Interviewer: The target is a Vibrio acetylxylan esterase, possibly a single domain of it: MRAIHSLSELSLAAILHPLEQDGIVTERALMEVNDAQPPLRDPHRLISNISHPELLEFQPQQDNGHAILIIPGGGYQFVSIDNEGIEVAKGLSSMGYHAFCLNYRLPNNNDGSDLEELTPIVDARAALSVVRQLAPKAKVGVMGFSAGGHLAGWLSTDKRSSRPDFTCLMYPVVSMTSDFTHLGTYENVVNALHDAQQVSLLSIDKRISSDVAPMFIMHAKDDEVVVAEHSIKLHHALLAASVPSELTLFERGGHGFGAYVREGSDAKGWLQRFDDWVHNLDMDQ

The starting minibinder is: LQELVDRYARELGAMVASLRLTPEERAEAERLISAMKNSKIEYLVHMYAYDAKHDLENVARRQ

Computed backbone of the complex, before any changes:
Amino acid sequence: MRAIHSLSELSLAAILHPLEQDGIVTERALMEVNDAQPPLRDPHRLISNISHPELLEFQPQQDNGHAILIIPGGGYQFVSIDNEGIEVAKGLSSMGYHAFCLNYRLPNNNDGSDLEELTPIVDARAALSVVRQLAPKAKVGVMGFSAGGHLAGWLSTDKRSSRPDFTCLMYPVVSMTSDFTHLGTYENVVNALHDAQQVSLLSIDKRISSDVAPMFIMHAKDDEVVVAEHSIKLHHALLAASVPSELTLFERGGHGFGAYVREGSDAKGWLQRFDDWVHNLDMDQ
Amino acid sequence: LQELVDRYARELGAMVASLRLTPEERAEAERLISAMKNSKIEYLVHMYAYDAKHDLENVARRQ
């Protein structure tokens, strides 16, 4: 594990935007990078101890009129920046999307009791605002993975700031109150809020109302890390609120594949399914 | 974490032992199982184990 102060130290072929914050950026701002063992999926970096949030911009080759804020997963313990961020953004930019990957701060003991001031929520709101400033003519979507799907769902149901125009959730954490909740994600939020009762207010399915923008949800039935019941429960809430939505359940795909879909996986082509869905939304306007 | 690793190692070991693997298939499965056993992060343990199991199931379907 190595210490870094910015994603620019990772030699990324992207435009880096530090996100503005109230307060002082200290000279001791640190990130920790955990490089995975070299699997067939490369690179695979997990970032922790983030003290200053950053946004990576991937400009489109041929602009298709859409911008995407990408929110990686990692159980609110890490940011899985490659497979659920950078490599997805590269795929989207090659399809004409103005893609942005968020390196958000993780929940910590300094967040206190105010749900609306959880650091990942603050950072996601700031990121969406910056995306709209950098892509002012675009329809702006959000795409979130695992715990980043929970954060994307929060943005999509936000009551205090503007929401994305559409949402894609990949194997998302949704429920903080069900017996099938992802315990690690739940615990990381509980530790930050100092009040377990407030964590139940973070269940995205309970935040759905008729003014939520369209959502596309994809999940593998064989996911043993975040069970597909999360996505099923959310889809039922969207249907009950008459929100345009689609749920795709893959038979085999597991958890956390992101850009790295293994040969023979039923999740193969999920990014093309997303693109098809976005263009269908345009036709239905 | 170690209990999770031990459970996956037993499952995957049984699959490797029961299948006819090419040298390439065996090398890849053993590489993934080794990466899983060496991981200190539960997320990576699940990822490596799933990849190994996925590959071995594809082999099993051919036999």
């Amino acid at each position: 594990m190595r210490a870094i102060h910015s994603l620019s130290e990772l030699s990324l072929a992207a435009i880096l935007h530090p996100l503005e914050q109230d307060g002082i950026v200290t000279e001791r701002a640190l990130m920790e990078v955990n490089d995975a063992q070299p699997p067939l999926r490369d690179p695979h970096r997990l970032i922790s101890n983030i003290s200053h949030p950053e946004l990576l911009e991937f400009q489109p080759q041929q602009d298709n009129g859409h911008a995407i804020l990408i929110i990686p997963g990692g159980g609110y313990q890490f940011v899985s920046i490659d497979n659920e961020g950078i490599e997805v953004a590269k795929g989207l930019s090659s399809m004409g999307y103005h893609a942005f990957c968020l390196n958000y701060r993780l929940p910590n003991n300094n967040d206190g009791s105010d749900l609306e001031e959880l650091t990942p929520i603050v950072d996601a709101r700031a990121a969406l605002s910056v995306v709209r400033q950098l892509a002012p003519k675009a329809k702006v979507g959000v795409m979130g993975f695992s715990a980043g799907g929970h954060l994307a769902g929060w943005l999509s149901t936000d009551k205090r700031s503007s929401r994305p125009d559409f949402t894609c959730l990949m194997y998302p954490v949704v429920s903080m109150t069900s017996d099938f909740t992802h315990l690690g994600t739940y615990e990381n939020v509980v530790n930050a809020l100092h009040d377990a009762q407030q964590v139940s207010l973070l269940s995205i399915d309970k935040r759905i109302s008729s003014d939520v923008a369209p959502m596309f949800i994809m999940h593998a039935k064989d996911d043993e890390v975040v069970v597909a019941e999360h996505s099923i429960k959310l889809h039922h809430a969207l249907l009950a609120a008459s929100v345009p939505s689609e749920l795709t359940l893959f038979e085999r795909g597991g958890h956390g594949f992101g850009a790295y879909v293994r040969e023979g996986s039923d999740a193969k082509g999920w990014l093309q399914r997303f693109d098809d869905w976005v263009h269908n939304l345009d036709m239905d306007q | 974490l170690q209990e999770l690793v031990d459970r996956y190692a037993r499952e995957l070991g049984a699959m490797v032992a029961s299948l006819r693997l090419t040298p390439e298939e065996r090398a890849e499965a053993e590489r993934l199982i080794s990466a899983m056993k060496n991981s200190k992060i539960e997320y990576l343990v699940h990822m490596y184990a799933y990849d190994a199991k996925h590959d071995l199931e594809n082999v099993a379907r051919r036999q």

Where do they meet?

Designer: Mostly at target loops. The binder's third helix runs from a patch around the target's Ala36, His44 and Leu46 toward its Arg252 and Arg262. All structures and binding outcomes here are computer predictions, not measurements.

Interviewer: What does the binder mutation D51Q do?

Designer: Predicted binding is essentially unchanged. Asp51, in the third helix, forms salt bridges with the target's Arg41 and Arg262. Glutamine still packs against Arg262 and hydrogen-bonds to it, which may compensate. We keep Asp51.

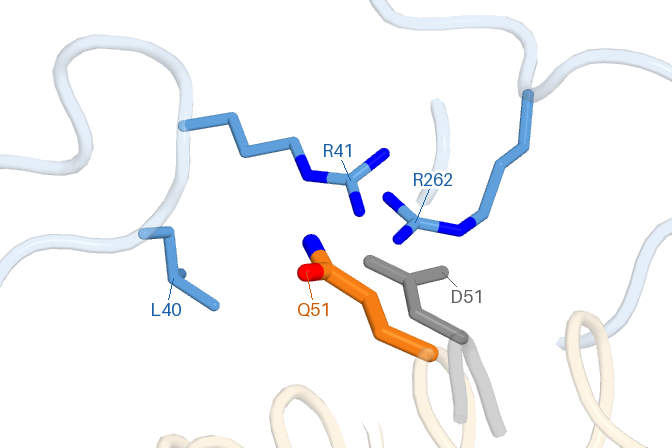
D51Q beside target Leu40, Arg41 and Arg262, with the old side chain gray, the new one orange and target residues blue. Only one of the repeated predictions is pictured each time, with dashes for its possible hydrogen bonds; the text goes by what most predictions agree on, which may be fewer bonds.

Interviewer: And D55N, one turn along?

Designer: The modelled interaction gets much weaker, with no reliable pose. Asparagine has aspartate's size but cannot make its salt bridge to the target's Arg262, suggesting that charge matters in this arrangement.

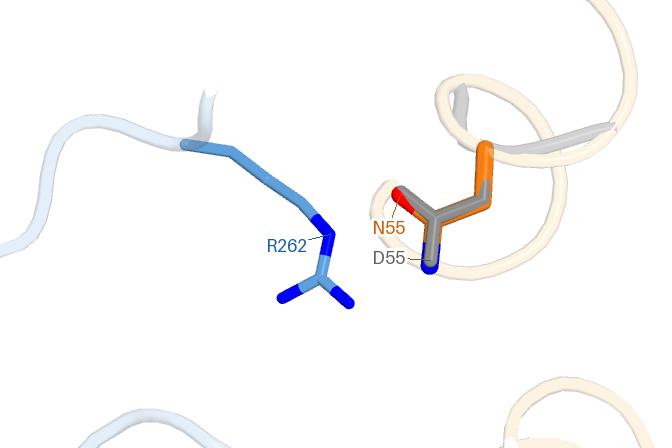
D55N overlaid on the earlier pose, with target Arg262.

Interviewer: What about R31S+I41L+M47W+D51Y?

Designer: Predicted binding is sharply reduced, and the binder's placement becomes uncertain. Met47 and Asp51 both touch the target's Arg41, so large rings might crowd that area. But Arg31's contact with target Pro39 and Ile41's with target Leu46 are also at stake, so the cause is unresolved.

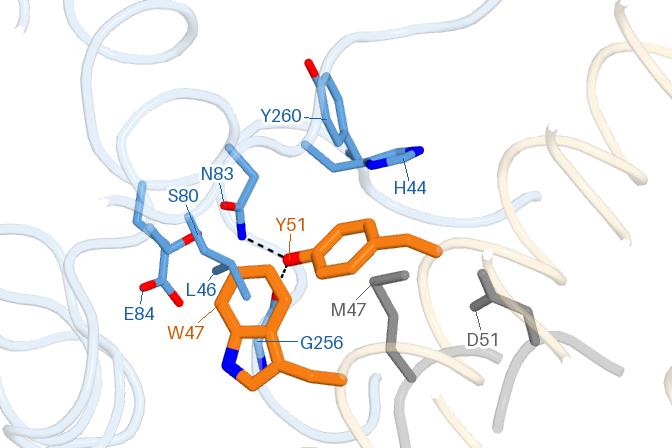
M47W and D51Y with target His44, Leu46 and nearby residues.

Interviewer: How does I41Y+H54T+D55Q+R61W fare?

Designer: It is predicted to destabilize the complex. Tyr41, in a binder loop, still packs against target Leu46 and Phe78. However, the other new residues make no lasting contact, so His54's hold on target Arg252 and Asp55's bridge to Arg262 disappear. Those losses plausibly outweigh removing Arg61's positive charge from beside Arg252.

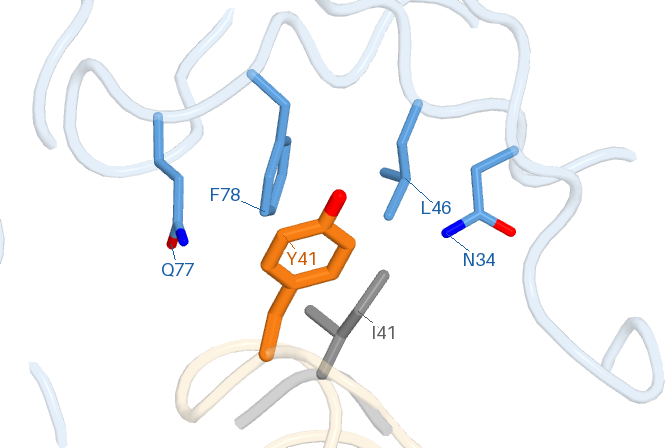
I41Y with target Asn34, Leu46, Gln77 and Phe78.

Interviewer: And Y43K, in the third helix?

Designer: The modelled interaction gets weaker. Tyr43 only grazes the target around His44 and Ser80, while lysine packs against Leu46. Elsewhere, the binder's Tyr50 loses target Asp222 and its Glu28 loses Arg262. Perhaps the ring helps seat the helix.

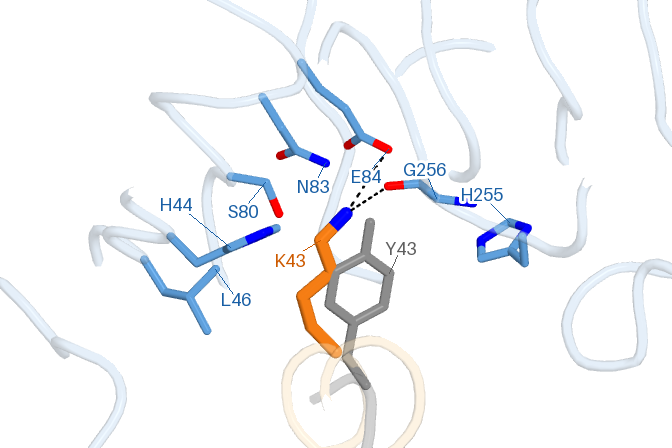
Y43K with target His44, Leu46, Ser80 and their neighbors.

Interviewer: What happens with Y48S?

Designer: Predicted binding is greatly reduced, leaving no dependable pose. Tyr48 lies against the target's Pro39 and hydrogen-bonds to the Gln37 backbone. Serine keeps a hydroxyl but probably lacks the reach and surface for either job.

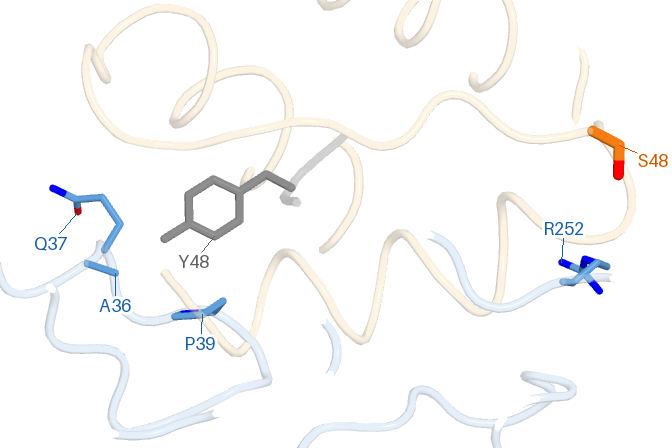
Y48S overlaid on the earlier pose, with target Ala36, Gln37, Pro39 and Arg252.

Interviewer: What does H54F do?

Designer: The modelled interaction gets stronger, making this candidate the current lead. His54 packs against target Arg252, Arg262 and Ser265. Phenylalanine keeps that packing, adds Gly264 and hydrogen-bonds to Arg252 through backbone, though the bond to Glu263 goes. A larger, nonpolar ring probably fits better against the arginines.

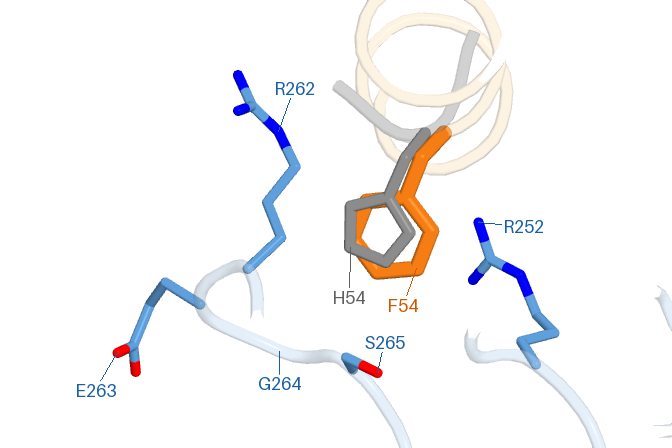
H54F with target Arg252 and Arg262 through Ser265.

Interviewer: And N58D on that lead?

Designer: Predicted binding is improved, and we carry it forward. Asn58's hydrogen bond to the target's Arg252 becomes a salt bridge. Adding charge without bulk seems to suit this spot, even though the binder's Glu28 loses its bridge to Arg262.

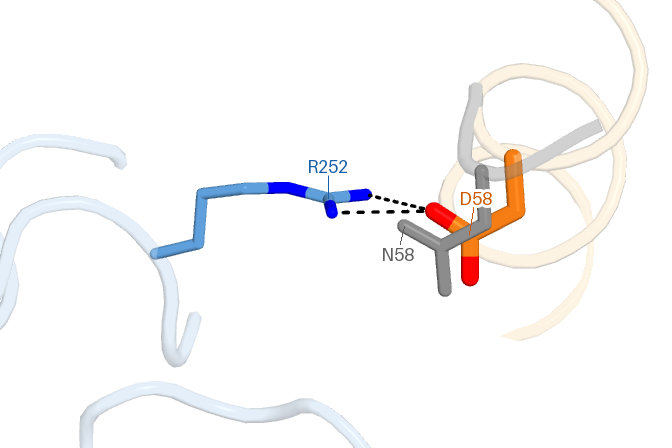
N58D with target Arg252.

Interviewer: What about L1M+Y8F+I41T+L44F?

Designer: Together they are predicted to stabilize the complex, so all join the current lead. Phe44 keeps leucine's contacts with target Ala36 and Leu46 and adds Asp35 and His44. The binder's Tyr43 also settles against target Ser80 with a hydrogen bond. Thr41 touches less than isoleucine does, and Met1 and Phe8 make no steady contact. Broader packing by Phe44 is a plausible explanation, but nothing isolates it.

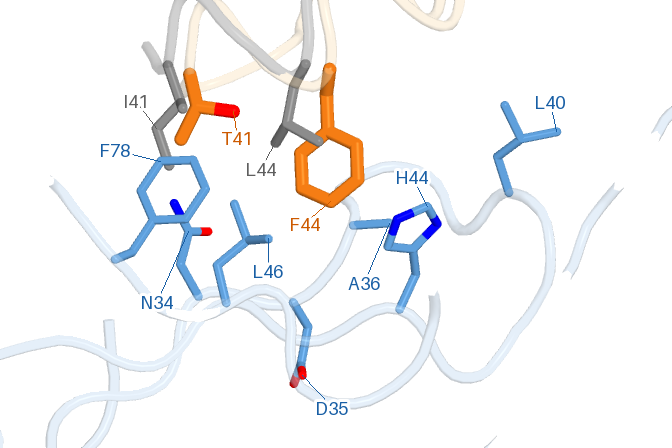
L44F and I41T with target Asp35, Ala36, His44, Leu46 and surrounding residues.

Interviewer: How does K40A+Y48H+F54M+D58P come out?

Designer: The modelled interaction gets far weaker, and no pose is trustworthy. Lys40 has no steady partner, but the other mutations replace Tyr48, now against target Leu40, and both Phe54 and Asp58 at Arg252. Proline may also distort the helix. Any of these could contribute.

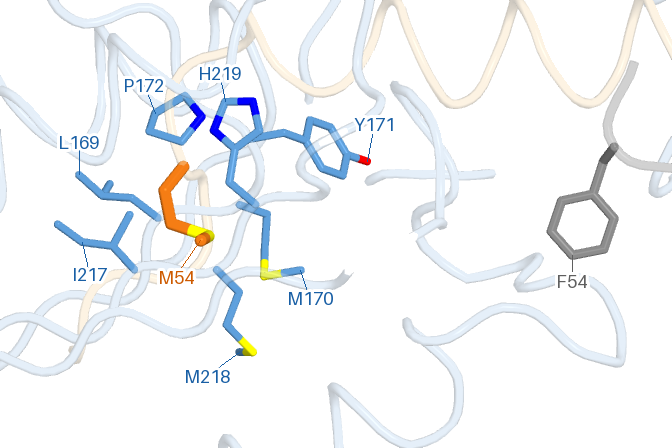
F54M overlaid on the earlier pose, with target Leu169 through Pro172 and Ile217 through His219.

Interviewer: And K53L alone?

Designer: It is predicted to destabilize the complex severely, with no convincing pose. In the current lead, Lys53 forms a salt bridge with the target's Glu224. Leucine cannot pair with that acid, which likely explains the drop.

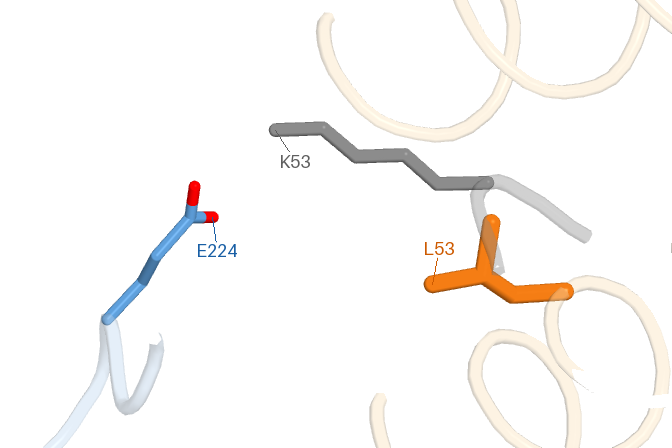
K53L with target Glu224.

Interviewer: What about Y50L+F54V+D55L+D58E?

Designer: Predicted binding is heavily reduced, and the placement is again unreliable. Tyr50 hydrogen-bonds to target Asp222 and the backbone of Gly253 and Gly254, which leucine's side chain cannot do. The ring at 54 and the charge at 55 go too, while Glu58 keeps its charge but is longer. Their effects cannot be separated.

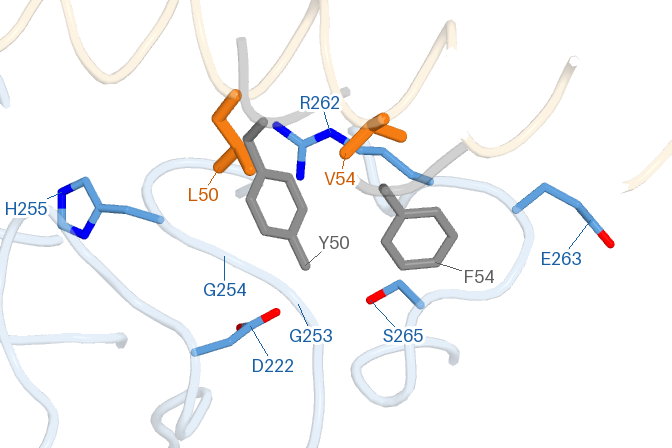
Y50L and F54V with target Asp222, Gly253, Gly254, Arg262 and neighbors.

Interviewer: What does S39A+F44L+D55Y+D58N do?

Designer: Predicted binding is about the same, but the pose differs. Leu44 now meets target His255, Tyr55 brushes Leu183, and Asn58 hydrogen-bonds to Glu187. Position 39 still has no steady contact. Because the partners change, this does not show that the aspartates are dispensable in the original pose. The current lead stays.

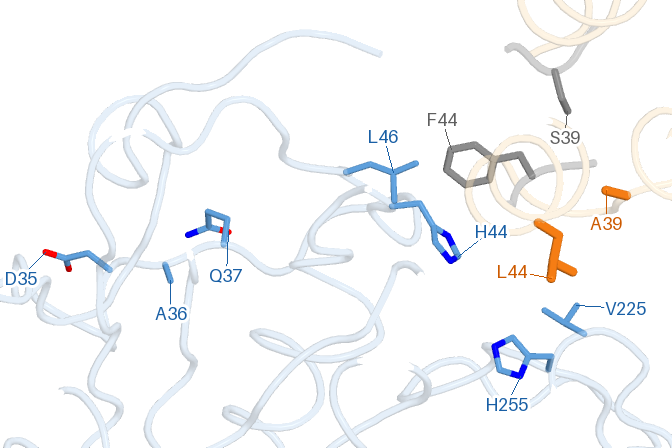
F44L and S39A with target Ala36, His44, Leu46, His255 and nearby residues.

Interviewer: And F54H, restoring histidine?

Designer: The modelled interaction gets weaker. Histidine contacts target Arg252 but loses phenylalanine's packing on Arg262, Gly264 and Ser265, and the binder's Tyr43 stops packing on Ser80. This supports the earlier reading of the larger ring.

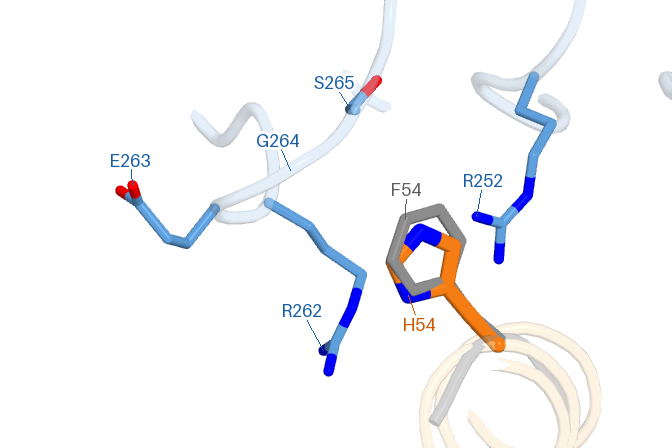
F54H with target Arg252 and Arg262 through Ser265.

Interviewer: Which design comes out best overall?

Designer: The one carrying L1M+Y8F+I41T+L44F+H54F+N58D. Its predicted binding is greatly improved over the start, with a confidently modelled interface: MQELVDRFARELGAMVASLRLTPEERAEAERLISAMKNSKTEYFVHMYAYDAKFDLEDVARRQ

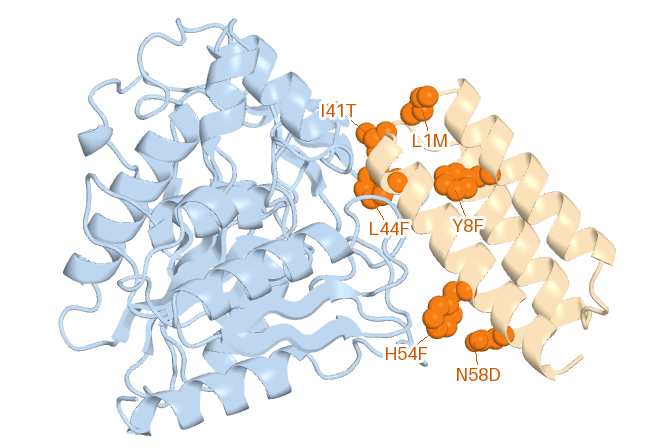
The final complex, with the target pale blue, the binder pale orange and changed side chains as orange spheres.

Interviewer: So what does this target want from a binder?

Designer: The predictions favor a helix combining aromatic packing with matched charges. On the binder, that means phenylalanine at 54 against the target's arginines, aspartates at 55 and 58 for Arg262 and Arg252, and lysine at 53 for Glu224. Position 51 accepts aspartate or glutamine.

They also favor tyrosine at 43 near target Ser80 and at 48 by Pro39 and Leu40. Tyr50 and Phe44 are well connected, though neither is changed alone. In this pose, avoid shrinking the rings at 48 and 54, putting lysine at 43, or removing the charge at 53 or 55.